# Shaping a helical minibinder against a Nocardia YbaB/EbfC protein

The target is a nucleoid-associated protein of the YbaB/EbfC family from Nocardia, possibly one domain of the full protein.

Target sequence: MKTMGVSRVAISNPDELNDLVNKTFDQIKAFEDRAHSALLHASTQSFTGTSRDKQVTATVSGDGRMVLGVRLERGFGDLSRPAWALADDIDIACAGIVEAIRDARRQAVSNSIQQLAREFPEAFELLKDLEQ

The starting binder has 92 residues and two helices: DAVEIIKLIAKILYVQISILKVKKLFKATKGLIRDYERALRDADDDDDDDPEDKKELKKDLKWMKKSEKFFKKMIKDLKKEQKKLIKELKKL

Backbone model:
């Protein structure tokens, strides 16, 4: 029962130091386990992103690894047009698919980061300062 | 890749927590060493001190200095690892 808000471990002998060492490494392991569990939970969700022109939507798994679905809006890929117009349509569709997947993955990453920040708020605030 | 980014951030957080915790151990060890060094100086100044007590203080001090060196190296290694991980994150 040492002073709160002050750092803070008062120990008086080597046996107390050894006990503190063991407790500290147990706490470090517990944090590792909590972080793993939080990320595992996040991976059970899915996230949907859209292209900037909103013609493509994509859904990815919560960890962002699996593309679960892609949807193109109606009227895309009209095959009655000349082949040179179709080539442009294909390029636009490919760009939109990439944009939608990236947007969905960005949301998945944001969710995982938010869950880690909830578990470890003090450490995460320090990490923000370092990433600047 | 989103998976790579998330795993890297989680590892950076784990390393940050480890640094914070080991720094507390290092500080506590340094404080205890200073207390024992003071006690040993007081024993040297008093010629009628029990030599067995002095021997025990020196034994404990040796162990604590070894621990201090270990924690200092661990903090250095953790900070180096964190810089490496942050550099990797910036590539993604």

The site is long and largely hydrophobic. The binder's first helix runs past target Asp63 and Arg65, along a helical surface from Val109 to Leu127, and on toward Ile28 and Leu17. Its second helix reaches target Pro14, Phe25 and Leu130.

All structures here are computer models, and every outcome is a prediction drawn from them rather than a measurement. Each candidate makes replacements in the parent sequence, the best binder design so far, and is compared with it.

## 1. What happens with S18A and L25V?

Result: The candidate is a poorer predicted binder and is set aside. In the parent, binder Ser18 grazes target Ile28, while Leu25 rests against target Leu20, Val21 and Thr24. The candidate cannot be placed confidently on the target. Valine may be too short for that patch, but the replacements are not tested separately.

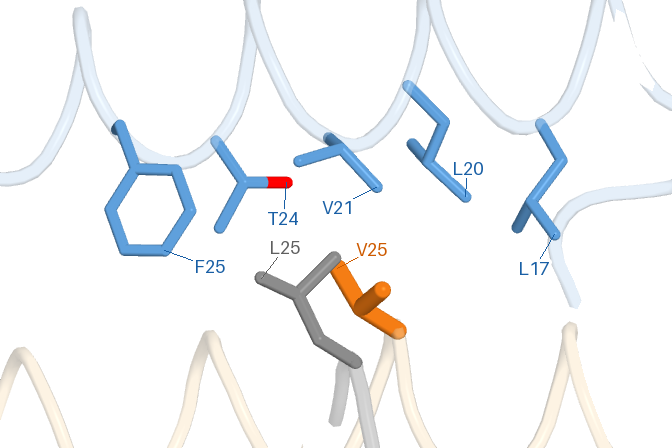
L25V near target Leu20, Val21 and Thr24, with the old side chain gray, the new one orange and target residues blue. These views use one predicted model apiece and draw its polar contacts as dashes; the discussion ignores those that don't recur across predictions.

## 2. Does K27T affect the interaction?

Result: Predicted binding is unchanged, and the parent stays. Neither lysine nor threonine at this first-helix position keeps steady contact with the target, which probably explains why losing the charge matters little.

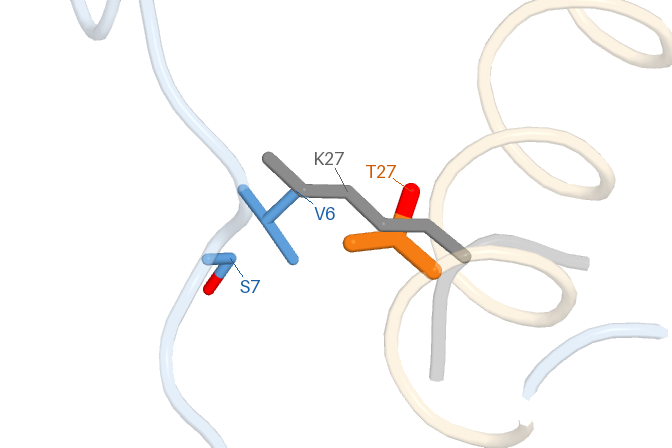
K27T, with target Val6 and Ser7.

## 3. How does L13Q fare?

Result: The modelled interaction gets much weaker, and the replacement is rejected. Binder Leu13 nestles among target Leu116, Ala123, Phe124 and Leu127, whereas the glutamine version yields no reliable bound arrangement. Burying a polar amide among nonpolar groups, without hydrogen-bond partners, is probably costly.

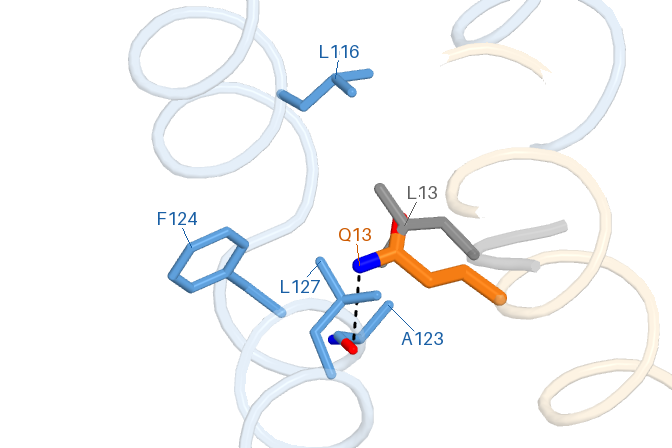
L13Q beside target Leu116, Ala123, Phe124 and Leu127.

## 4. What do D60Q and L89F do together?

Result: The pair is predicted to be neutral and is not kept. On the second helix, Gln60 touches target Pro14 as aspartate did, and Phe89 leans on target Glu131, which leucine only brushed. Binder Leu20 loses target Leu126, so the changes may offset each other.

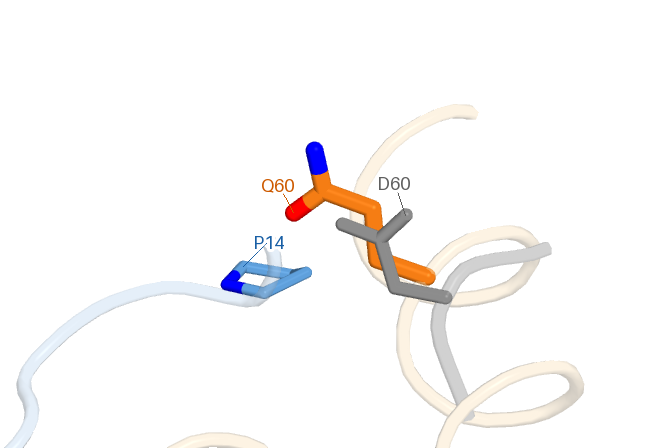
D60Q next to target Pro14.

## 5. What follows from V3W and I17Y?

Result: The candidate is predicted to bind more tightly and becomes the parent. Binder Val3 touched target Asp63 and Arg65; the larger tryptophan spans Leu39, Ser43 and Asp63. Tyr17 keeps isoleucine's contact with target Phe31 and trades Ala123 for Ile28. Binder Glu4 also gains a salt bridge to target Arg65, though some hydrophobic contacts elsewhere disappear. Broad aromatic surfaces may help, but neither replacement can be credited alone.

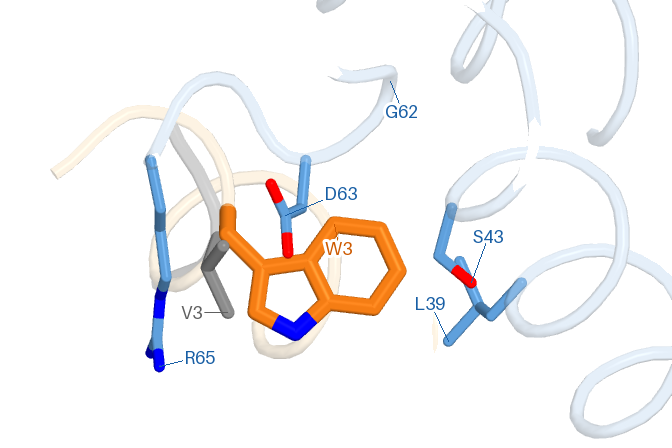
V3W with target Leu39, Ser43, Asp63 and Arg65.

## 6. What is the effect of Q16I?

Result: Predicted binding is improved, and Ile16 is carried forward. Glutamine at this first-helix position touched only target Leu126, while isoleucine fits against Ala123, Leu126, Leu127 and Leu130. A branched hydrocarbon probably suits this leucine-rich surface better than an amide does. Binder Gln82 and Ile86 also settle onto target Leu130.

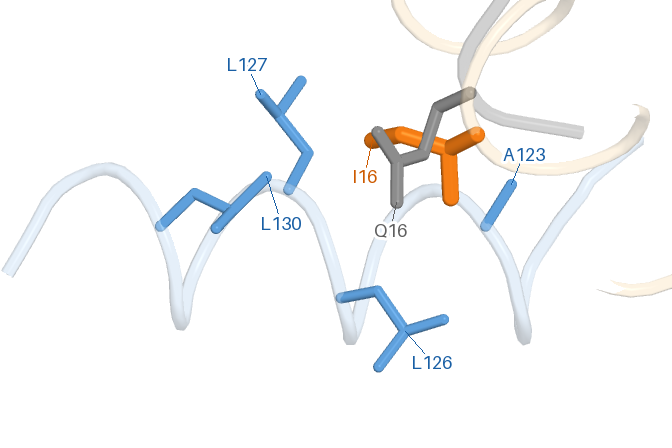
Q16I facing target Ala123, Leu126, Leu127 and Leu130.

## 7. How do S18T and L25I compare with the parent?

Result: The modelled interaction is about as strong, so the parent stands. Binder Thr18 meets target Ile28 more fully than serine did. Ile25 keeps target Val21 and Thr24 but loses Leu20. Together with candidate 1, this suggests that these positions tolerate a change of shape better than a joint reduction in size.

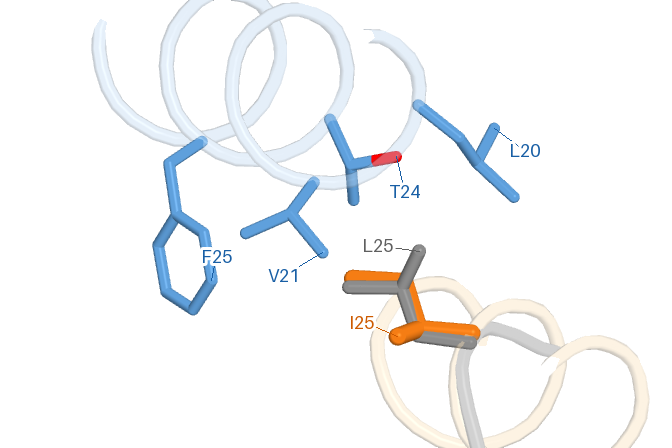
L25I near target Leu20, Val21, Thr24 and Phe25.

## 8. Does L32F make a difference?

Result: It is predicted to be neutral and is left out. The ring keeps the binder leucine's contacts with target Ser12 and Leu17, but exchanges Ile11 and Asn13 for Glu16. The extra bulk seems to shift contacts without improving the fit.

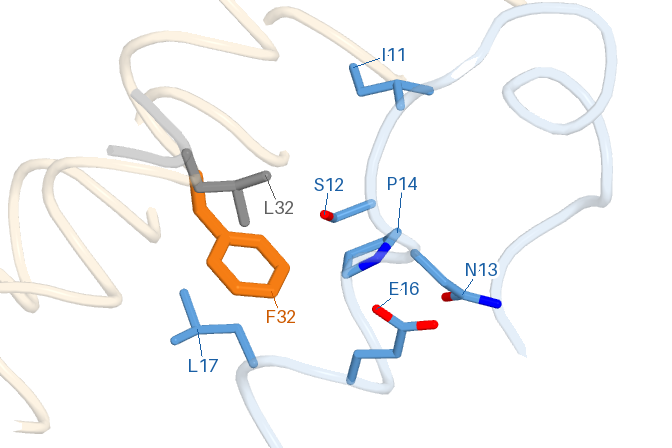
L32F with target Ile11, Ser12, Asn13, Glu16 and Leu17.

## 9. What comes of M64I?

Result: Predicted binding is unchanged, and methionine stays. Binder Met64 skims target Pro14 and Leu17, while isoleucine sits more firmly on Pro14. That gain may be cancelled as binder Tyr36 loses target Pro14, Thr29 loses Leu17, and Glu4 loses its salt bridge to Arg65.

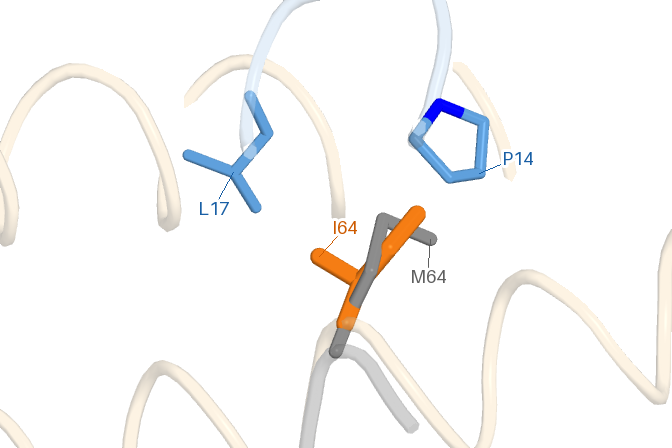
M64I beside target Pro14 and Leu17.

## 10. How does the binder respond to F71Y?

Result: The candidate is neither a better nor a poorer predicted binder, and is not adopted. Binder Phe71 lies against target Val21, whereas tyrosine only grazes Val21 and Phe25. This nonpolar patch offers the added hydroxyl no evident partner.

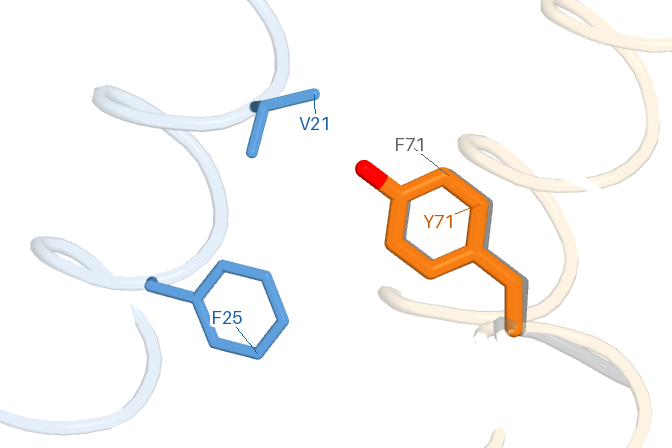
F71Y near target Val21 and Phe25.

## 11. What does D60I do?

Result: The modelled interaction gets stronger, making this the new parent. Both side chains touch target Pro14, but isoleucine offers its ring a nonpolar partner. Glutamine, tried with L89F, brought no gain, so hydrophobicity may matter more than removing the charge.

Distant contacts shift too. Binder Tyr17 gains target Phe120 and a hydrogen bond to Arg34, while binder Trp3 loses target Leu39 and Asp63. The cause may therefore not be purely local.

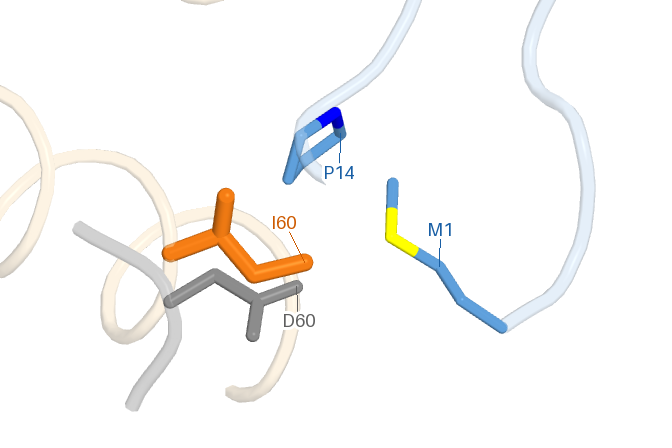
D60I with target Met1 and Pro14.

## 12. What happens with W3M and I6V?

Result: This is a better predicted binder, and both replacements are kept. Binder Trp3 by now only brushes target Arg65, while flexible methionine reaches Asp63. Val6 retains isoleucine's contacts with target Leu39, Val109 and Ser112. Smaller side chains may let this end of the helix seat more easily, though their separate contributions are unknown.

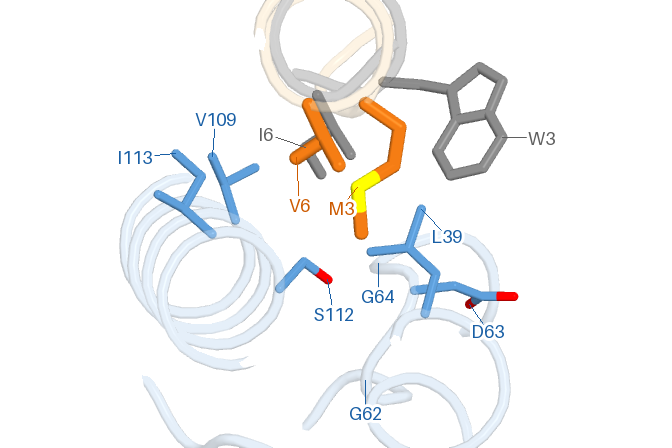
I6V and W3M with target Leu39, Asp63, Val109 and Ser112.

## 13. How do Y36L and D53L fare?

Result: Predicted binding is unchanged, and neither is retained. Binder Tyr36 touches target Pro14 and hydrogen-bonds to the Ala10 backbone; leucine lacks the hydroxyl and just brushes Asn13. Binder Leu53 grazes target Val6 and Ser7, where aspartate had no steady contact. New contacts nearby, such as binder Leu57 with target Ala10, may compensate for the lost bond.

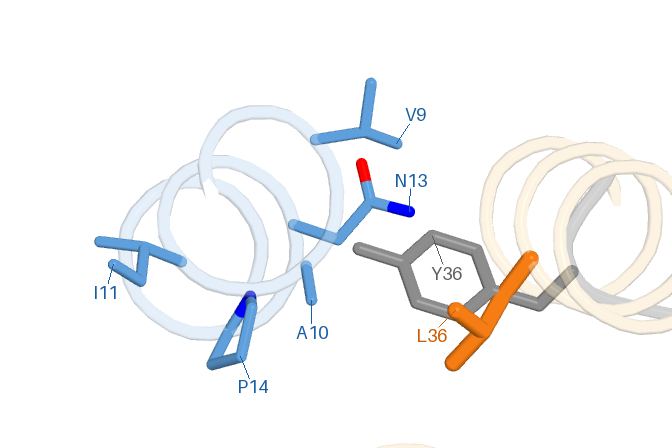
Y36L near target Ala10, Asn13 and Pro14.

## 14. What is the outcome of Y14F and L20K?

Result: The candidate is predicted to bind more weakly and is dropped. Binder Phe14 keeps tyrosine's contacts with target Ile28 and Phe31. Lys20 forms a salt bridge with target Glu122 but gives up leucine's hold on Ala123 and Leu126. Binder Tyr17 also loses target Arg34 and Phe120. An exposed ion pair may not repay lost hydrophobic contact, although L20K is not tested alone.

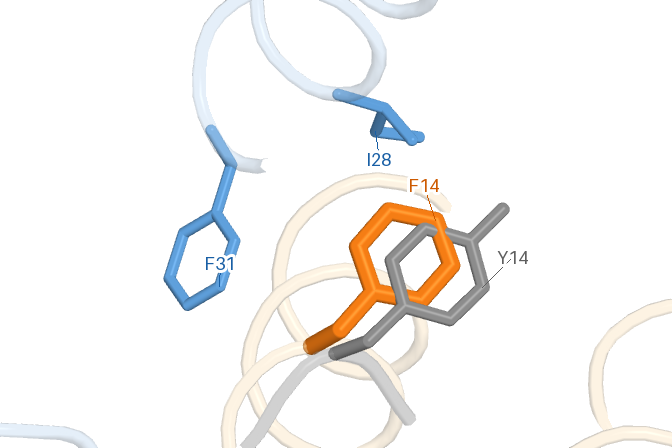
Y14F beside target Ile28 and Phe31.

## 15. Does D35T matter?

Result: The replacement is predicted to be neutral, so the parent remains. Binder Asp35 skims target Val9, and threonine skims Arg8 instead. The position seems too peripheral to contribute much.

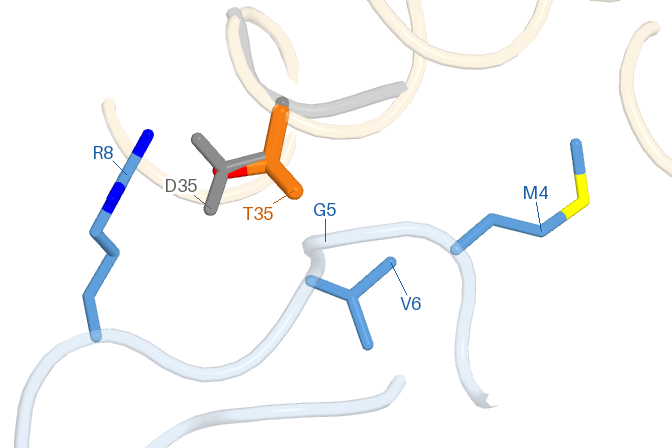
D35T with target Met4, Gly5, Val6 and Arg8.

## 16. What do Y17F and K90R change?

Result: The modelled interaction holds steady, and the pair is not taken up. Binder Phe17 keeps target Phe31 and Phe120 but cannot make tyrosine's hydrogen bond to Arg34. Binder Arg90 bonds to the backbone of target Leu130, replacing lysine's contact with Glu131. The ring at position 17 may matter more than its hydroxyl, unless arginine masks a loss.

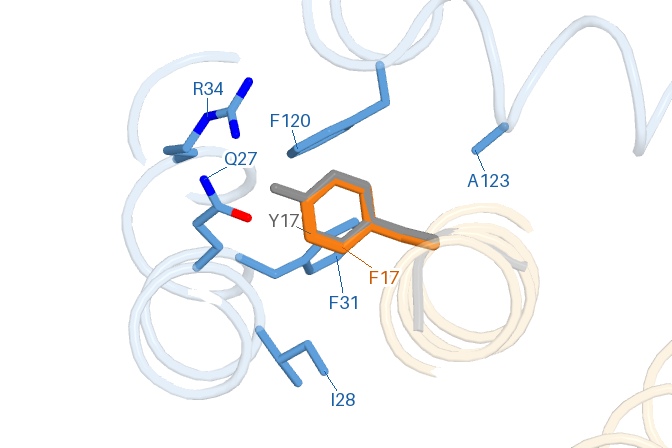
Y17F with target Phe31, Arg34 and Phe120.

## 17. How do Y36R and L89N perform?

Result: Predicted binding stays level, as does the choice of parent. Binder Arg36 swaps tyrosine's contacts with target Ala10 and Pro14 for a salt bridge to Glu16. Asn89 hydrogen-bonds to target Glu131, which leucine simply rested against. These edge positions appear to accept quite different chemistry.

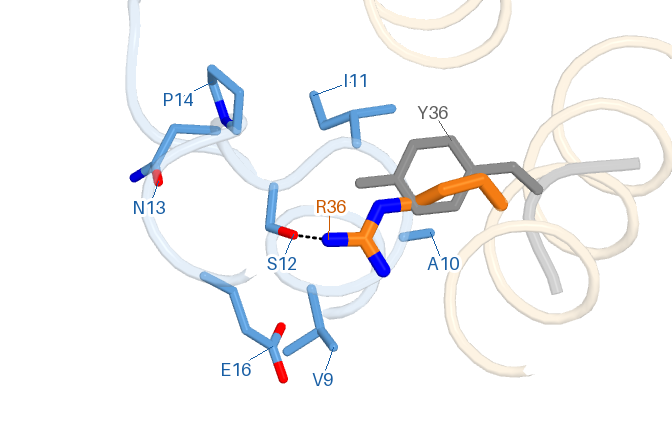
Y36R near target Ala10, Pro14 and Glu16.

## 18. What about M3F with L89N?

Result: The combination is predicted to be neutral and is passed over. Binder Phe3 extends methionine's contact with target Asp63 to Gly64, Ala108 and Val109, and Asn89 again bonds to target Glu131. Meanwhile binder Tyr36 loses its bond to target Ala10, and Lys90 loses Glu131. Wider contact at one spot need not improve the whole.

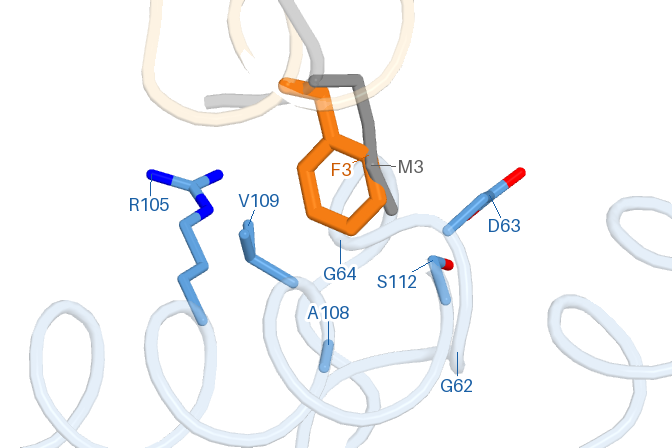
M3F with target Asp63, Gly64, Ala108 and Val109.

## 19. What follows from I16M and T29L?

Result: Predicted binding is reduced, and the parent is retained. Binder Met16 touches the same target residues as isoleucine, and Leu29 meets target Leu17 as threonine did, so these contacts do not explain the decline. A subtle shift may contribute, since binder Tyr17 loses target Arg34 and Phe120, and binder Leu20 loses Glu122.

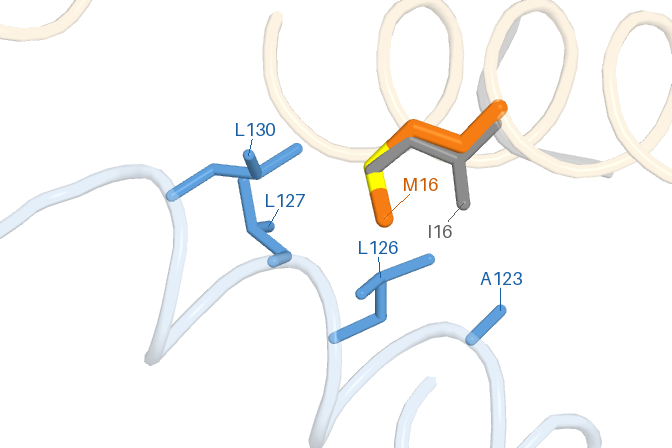
I16M facing target Ala123, Leu126, Leu127 and Leu130.

## What does this target want from a binder?

The best design is candidate 12, a far better predicted binder than the start, with a confidently modelled interface. Relative to the start it carries V3M, I6V, Q16I, I17Y and D60I.

Final sequence: DAMEIVKLIAKILYVIYSILKVKKLFKATKGLIRDYERALRDADDDDDDDPEDKKELKKILKWMKKSEKFFKKMIKDLKKEQKKLIKELKKL

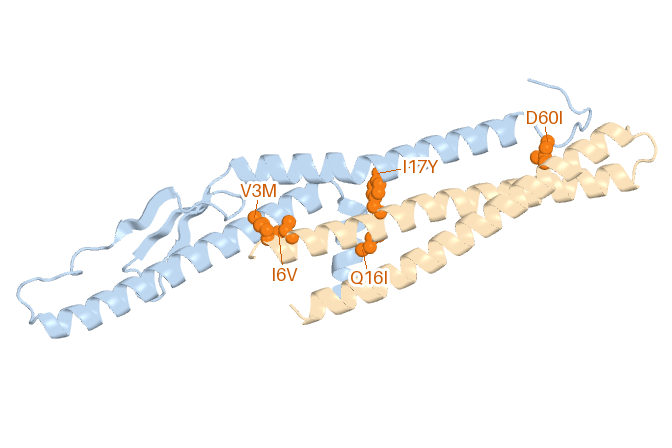
The final complex, with the target pale blue, the binder pale orange and side chains that differ from the start as orange spheres.

The predictions favor a hydrophobic face on the binder's first helix. Leu13 and Ile16 fit the target surface around Ala123 and Leu127, with binder Leu20 alongside. An aromatic ring at position 17 meets target Phe31 and Phe120, and a leucine-sized side chain at 25 covers target Val21 and Thr24. Met3 with Val6 suits the start of the helix. On the second helix, the predictions favor nonpolar Ile60 against target Pro14.

They argue most clearly against polar glutamine at binder positions 13 and 16. Evidence from paired replacements also cautions against lysine at 20, shrinking 18 and 25 together, and combining Met16 with Leu29. Binder positions 27, 35, 36 and 89 tolerate the changes tried, and new salt bridges or hydrogen bonds at the edges bring no predicted gain in binding.